The starting design was a 115-residue nanobody set against a largely helical face of an archaeal acyl-CoA-binding protein.

Target: MNLSKRFERSSRRVWRLKEKPDDSTLLDLYALYKQATEGDAKSPHPIPDGMVGMAKWRAWRRLRGTSVEEAMVRYCELVDSLMNRSGSPASPS

Starting nanobody: QVQLQESGGGLVQPGGSLRLSCAASGSDLPIPEMGWYRQPPGKQREWVATILLPGLTFYADSVKGRFAISRDNAKNTVYLQMNDLKPEDTAVYYCNAEHGGRSSWGQGTQVTVSS

Backbone model:
């Protein structure tokens, strides 16, 4: 299965998590997804009100220089790890 | 390519509630970041709330505890439940989606909070 197809599948699977990951893990998922679909965070980036908007942008910015392909792989691996830890045995497929 | 359609705005008295909806269409991938912004009369558009996959939510300080963002993953629809509304919440509310290097916006829905 090519990487792009694996990434698409993983992005749909994450909605089926039985257990909501902690906020740090959700920020990692967000940042990897943004790196995989948009590349490096651009600076200056508009910052929404509050510290939470900065957390999103900073998480993404930490991935600067990560290739689209590597970001896709890391996203898929993180989703797989979460699906396994949640006891959702991989509904297969 | 992503098209957003807001609904649910209207006139409401202070202390009242409204629920906004935003339906998204035209995307091959789940949209990872959806949210609400508002533009009060005579002011710049300001951020209100964001929901990330798979459901991490963030709020502007001015609406925390009163507003709740949620989404229906099966329909790619985002909601903003607005409680304890105040006159300063009067604005045009815009739905936003961030996907694949693109930023998409709805047409806006007017919310007016007045006696």

All structures came from computer models, and effects on binding were predicted from them rather than measured. Residues are numbered sequentially along each chain, not by an antibody scheme.

In the nanobody's CDR1, Leu29, Pro30 and Pro32 lay along the target's Glu8, Ser11, Arg12, Trp15 and Tyr33, while Glu33 hydrogen-bonded to target Tyr30 and formed salt bridges with Lys34 and Lys56. CDR2 supplied hydrophobic side chains: Leu52 against target Tyr30 and Lys56, Leu53 against Trp15, Leu56 against Asp23, Leu26 and Leu27, and Phe58 against Val52 and Lys56. The framework also touched the target, and the CDR3 backbone hydrogen-bonded to target Glu38. This design was the first reference, the best so far against which each candidate was compared.

## Candidate 1: G55P, F58E, E98M

With G55P, F58E and E98M, affinity was predicted to decrease. The binder's Phe58 had rested on target Val52 and Lys56, whereas Gly55 and Glu98 had only grazed the target. The candidate could not be placed reliably. Exchanging an aromatic ring for a charge beside a valine may have been costly, but the substitutions were not separated.

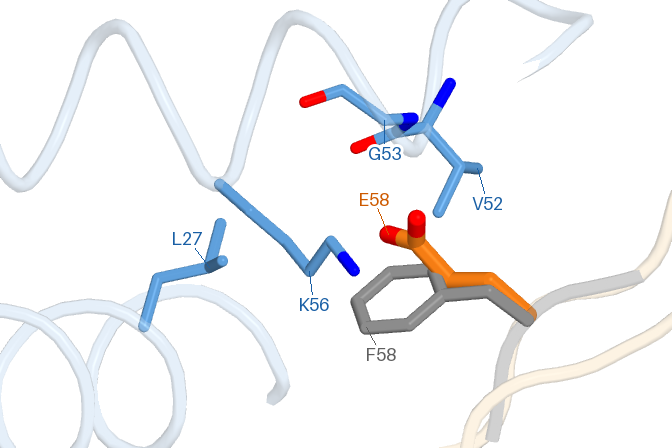
F58E laid onto the earlier pose, with the old side chain gray, the new one orange, and target Leu27, Val52, Gly53 and Lys56 blue. Throughout, dashed lines are the polar contacts of just the one model drawn; only those that persist from model to model count as bonds in the text.

## Candidate 2: P54M

When P54M was applied, predicted binding went up sharply. The binder's Pro54 had scarcely reached target Val14 and Leu26. Methionine lay against Leu26 and against Leu17, Lys20 and Pro21 in a target loop, suggesting that its longer, flexible side chain covered nonpolar surface the proline had left open. Elsewhere, binder Leu29 moved from target Glu8 to Arg12, Pro30 left Ser11 and Arg12, and Glu98 gained a salt bridge to Lys34 while nearing the like charge of Glu38. This candidate became the reference.

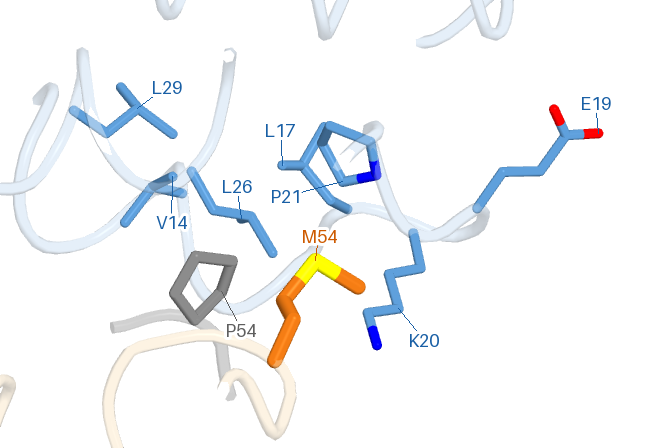
P54M among target Val14, Leu17, Lys20, Pro21 and Leu26.

## Candidate 3: P32W, T50F, F58S

P32W, T50F and F58S greatly weakened predicted binding. The binder's Trp32 added target Leu29 and Tyr30 to the proline's contact with Tyr33, Phe50 spread from Lys56 onto Asp49, Val52 and Gly53, and Ser58 hydrogen-bonded to the Asp49 backbone. Yet the nanobody shifted, and its Glu33 lost the salt bridge to target Lys34. The added bulk may have displaced a better arrangement.

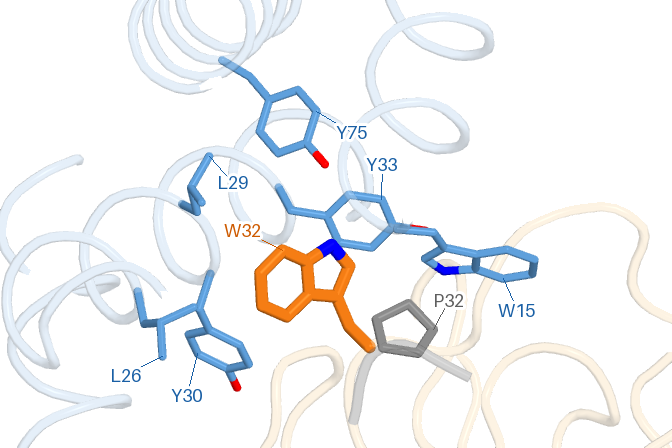
P32W beside target Trp15, Leu29, Tyr30 and Tyr33.

## Candidate 4: L29V

With L29V, affinity was expected to stay about the same. Valine met target Arg12 as leucine had, so the longer side chain apparently offered little there. The reference kept leucine.

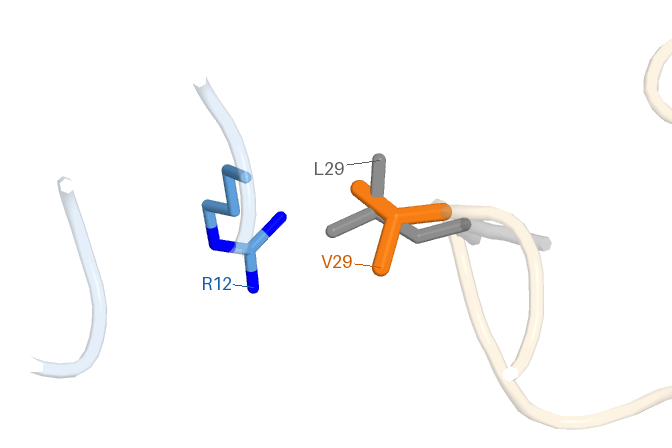
L29V next to target Arg12.

## Candidate 5: L52F, Y59N

When L52F and Y59N were applied, computed binding fell steeply. The binder's Leu52 had sat against target Tyr30, and Tyr59 had only brushed Val52. No dependable pose emerged, leaving open whether the larger ring crowded the target or the lost tyrosine had supported the nanobody itself.

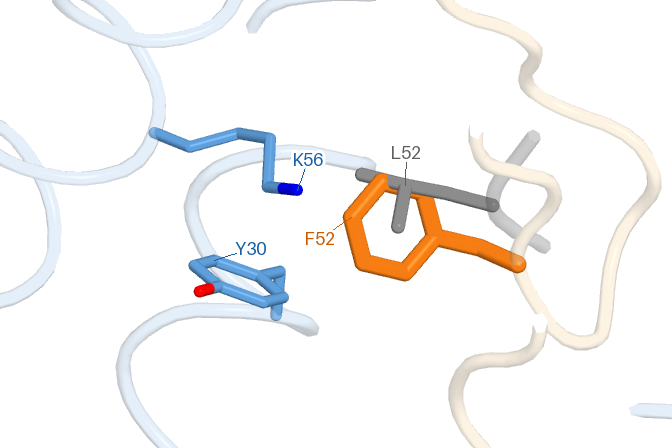
L52F with target Tyr30 and Lys56.

## Candidate 6: L56N, G101K

L56N and G101K severely weakened modelled binding. The binder's Leu56 had covered target Asp23, Leu26 and Leu27, while Gly101 had lain at the edge of Thr37 and Glu38. A polar amide would plausibly suit those leucines poorly, but the candidate had no reliable pose, and the new lysine could also have contributed.

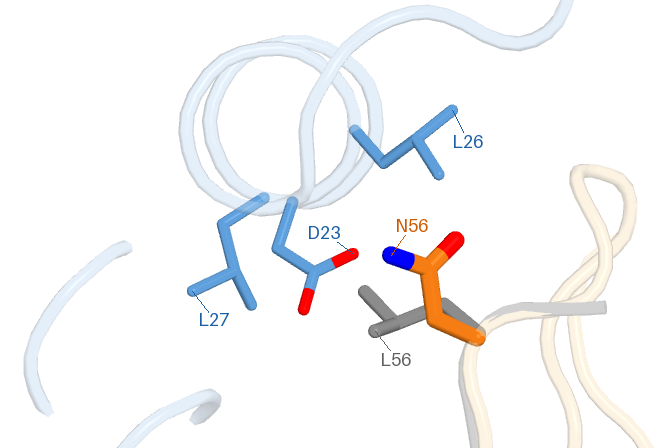
L56N laid onto the earlier pose, beside target Asp23, Leu26 and Leu27.

## Candidate 7: P30V, P32I

With P30V and P32I, affinity was predicted to decline. Binder position 30 exchanged target Trp15 for Ser11, and Ile32 reached Tyr30 and Lys34 as well as Tyr33. Meanwhile binder Leu29 lost target Arg12, and Glu33 lost its packing against Tyr30 and its salt bridge to Lys34. Prolines restrict the backbone, and these may have held CDR1 in a shape that positioned their neighbours.

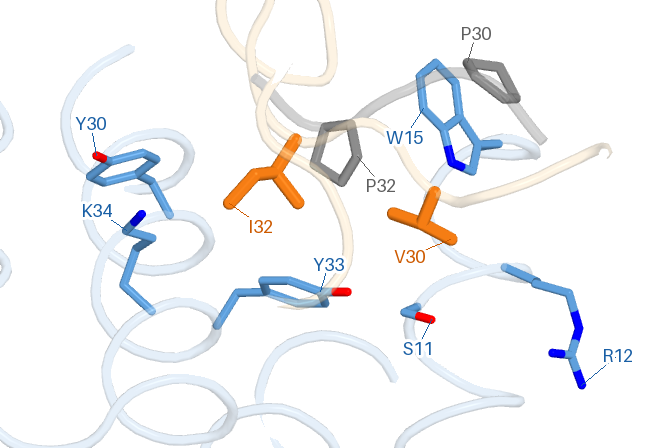
P30V and P32I with target Ser11, Trp15, Tyr30, Tyr33 and Lys34.

## Candidate 8: P30V, E98Y

When P30V was paired with E98Y, predicted binding dropped far below the reference. The binder's Val30 gave up target Trp15 and only skimmed Tyr33, while Tyr98 replaced the salt bridge to Lys34 with a glancing contact. The nanobody shifted, and its Glu33 again lost target Lys34, now approaching the negative Asp49. A disturbed CDR1 was a plausible cause, though neither substitution was tested alone.

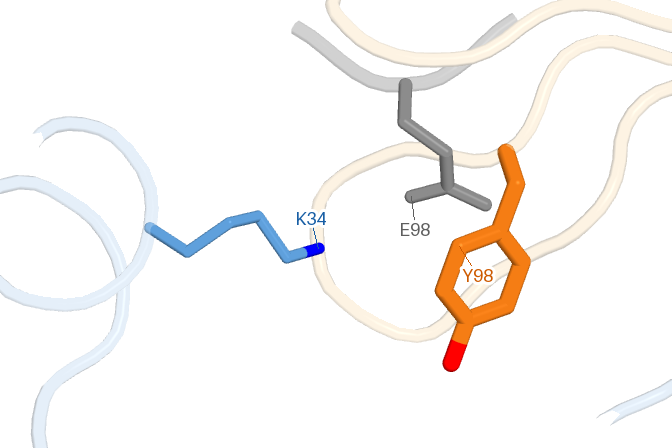
E98Y near target Lys34.

## Candidate 9: L29F, E33T

L29F and E33T greatly reduced predicted affinity. The binder's Leu29 had touched target Arg12, and Glu33 had lain against Tyr30 while pairing with Lys34 and Lys56. The new contacts could not be established with confidence. Threonine is short and neutral, so the loss of those salt bridges was a likely contributor.

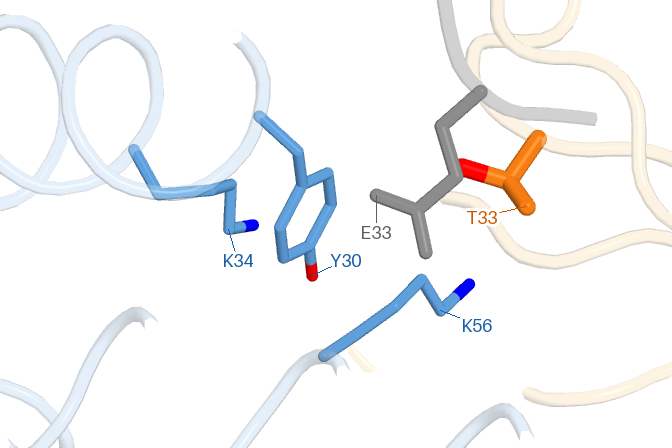
E33T with target Tyr30, Lys34 and Lys56.

## Candidate 10: E98N

With E98N, affinity was expected to remain roughly level. Asparagine gave up the salt bridge to target Lys34 but also removed a negative charge near target Glu38. The effects may have cancelled, or both may have been small. The reference kept its Glu98.

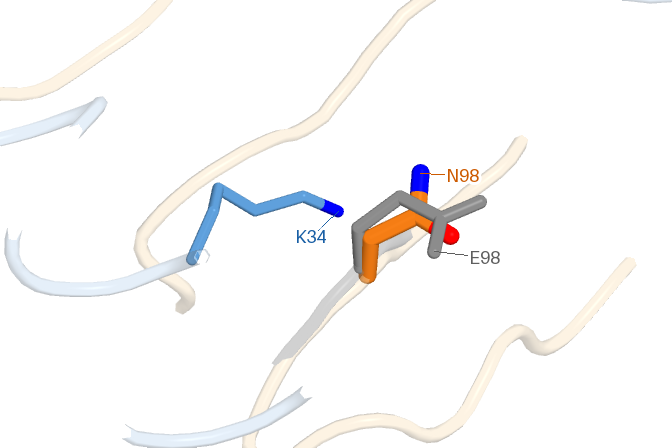
E98N near target Lys34.

## Candidate 11: L29F, L52H, G55Y

When L29F, L52H and G55Y were applied, modelled binding went down sharply. The binder's Phe29 added target Trp15 to Arg12, and His52 stayed against Tyr30. Its Tyr55 covered target Lys20, Pro21 and Leu26, where glycine had hardly made contact. However, binder Met54 lost target Leu17 and Lys20, and Leu53 lost Leu26. The tyrosine may have competed with its neighbours for the same surface, although the other substitutions could have mattered too.

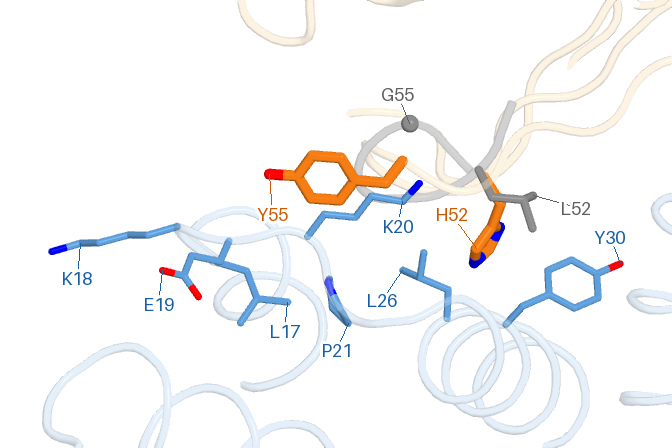
G55Y and L52H with target Leu17, Lys20, Pro21, Leu26 and Tyr30.

## Candidate 12: E33L, T50E, M54W

E33L, T50E and M54W weakened computed binding by a wide margin, and no trustworthy pose was found. Leucine removed the charge that had paired with target Lys34 and Lys56, glutamate replaced a threonine resting on Lys56, and tryptophan put a large rigid ring where methionine had fitted the target loop. Lost charge pairing and crowding were both possible explanations.

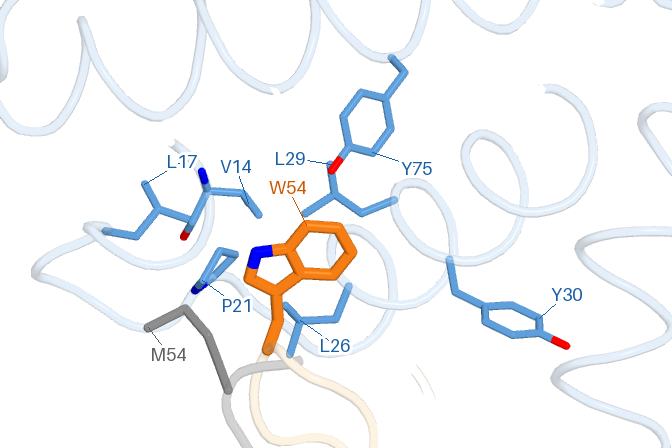
M54W laid onto the earlier pose, among target Val14, Leu17, Pro21, Leu26 and Leu29.

## Candidate 13: L29K, E33W

With L29K and E33W, affinity was predicted to fall steeply. Lysine brought a positive charge to a position that had touched target Arg12, and tryptophan could not replace the salt bridges to target Lys34 and Lys56. Like the other candidates lacking the binder's Glu33, this one could not be placed reliably. That pattern implicated the glutamate, although it was never changed alone.

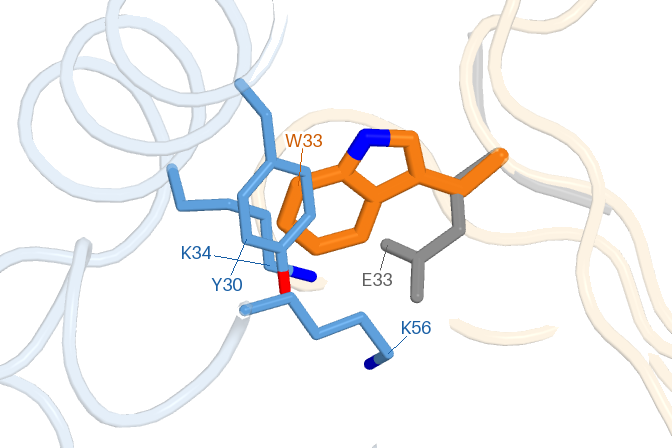
E33W laid onto the earlier pose, with target Tyr30, Lys34 and Lys56.

## Candidate 14: L29V, M54I, G100R

When L29V, M54I and G100R were applied, predicted binding went up. The binder's Val29 remained on target Arg12, and Ile54 kept Leu17, Lys20 and Pro21 while trading Leu26 for Trp15. Where binder Gly100 had made a backbone hydrogen bond to target Tyr33, arginine formed a salt bridge with Glu8 and rested on Thr37. Hydrogen bonds also appeared to target Tyr30, Lys20 and Glu38, although binder Leu53 lost Val14 and Trp15, and Glu98 lost its salt bridge.

Since L29V alone had changed little, the gain probably came from M54I, G100R or both. All three substitutions were carried into the new reference.

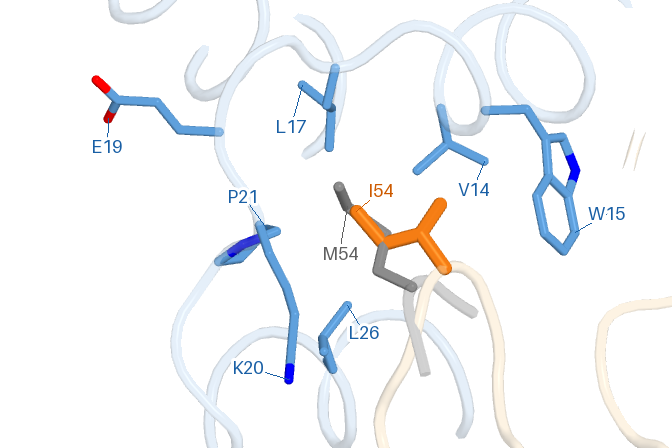
M54I among target Trp15, Leu17, Lys20, Pro21 and Leu26.

## Candidate 15: F58L

F58L weakened predicted binding. Phenylalanine had lain on target Val52, whereas leucine contacted Lys56 instead. Hydrophobic character alone therefore seemed insufficient, and the broad ring probably fitted this surface better, consistent with the declines in candidates carrying glutamate or serine here. The reference retained Phe58.

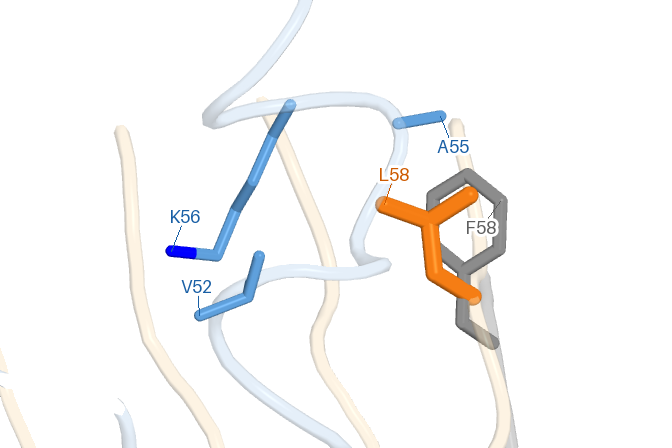
F58L with target Val52, Ala55 and Lys56.

## Candidate 16: V29Y, L53F

With V29Y and L53F, affinity was predicted to increase. The binder's Tyr29 kept valine's contact with target Arg12, added Ser11, and hydrogen-bonded to Glu8 and Tyr33. At binder position 53, leucine had touched target Leu26 and Leu29, while phenylalanine settled among Val14, Trp15, Leu29, Tyr30, Tyr33 and Tyr75. Binder Pro32 also gained target Trp15, though Asp28 lost a salt bridge to Arg12. Better filling of an aromatic pocket and the new hydrogen bonds could each have helped. Both substitutions were kept.

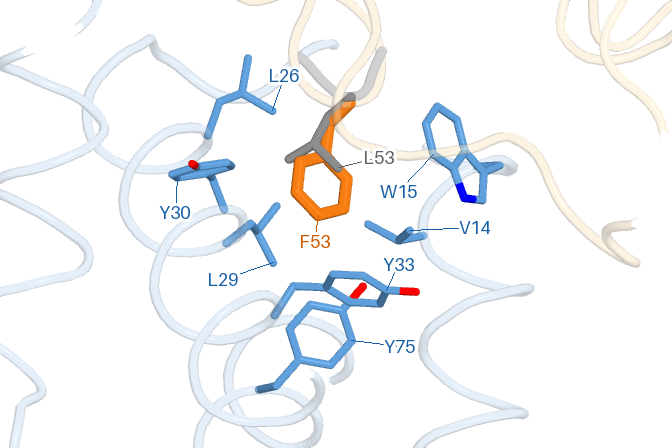
L53F among target Val14, Trp15, Leu29, Tyr30, Tyr33 and Tyr75.

## The resulting design

Candidate 16 was the best overall and was predicted to bind far better than the starting design, from which it differed by L29Y, L53F, P54I and G100R.

Final nanobody: QVQLQESGGGLVQPGGSLRLSCAASGSDYPIPEMGWYRQPPGKQREWVATILFIGLTFYADSVKGRFAISRDNAKNTVYLQMNDLKPEDTAVYYCNAEHRGRSSWGQGTQVTVSS

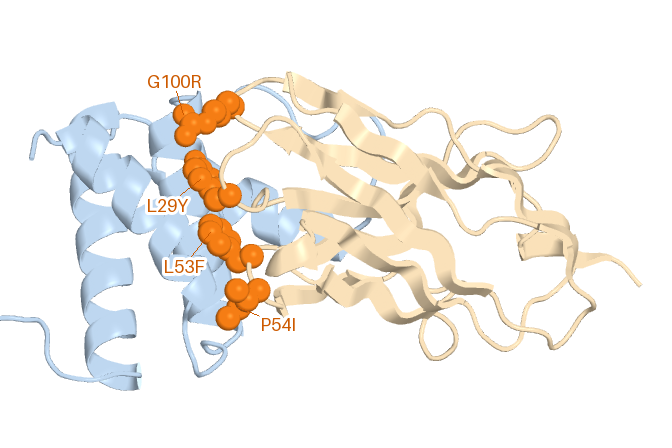
The final complex, with the target pale blue, the binder pale orange and the side chains that differ from the start as orange spheres.

The predictions favored a hydrophobic CDR2 matched to the target's shape. The clearest evidence was at binder position 54, where methionine reached the target's Leu17 to Pro21 loop, as isoleucine later did, and at 58, where phenylalanine on target Val52 outperformed leucine. Combined substitutions supported an aromatic ring at binder position 53 and leucines at 52 and 56.

Around this core, the favored designs kept Glu33 paired with target Lys34 and Lys56 and retained prolines at 30 and 32. The best also reached target Glu8 with a hydrogen-bonding tyrosine at 29 and a positively charged arginine at 100, while the charge at binder position 98 appeared dispensable when tested. Changes to avoid, judged mostly from combinations, were removing the binder's charge at 33, replacing its CDR1 prolines or Phe58, making 56 polar, and putting aromatic rings at 50, 52, 54 or 55. Larger side chains seemed to help when they reached available surface without dislodging the contacts that anchored the nanobody.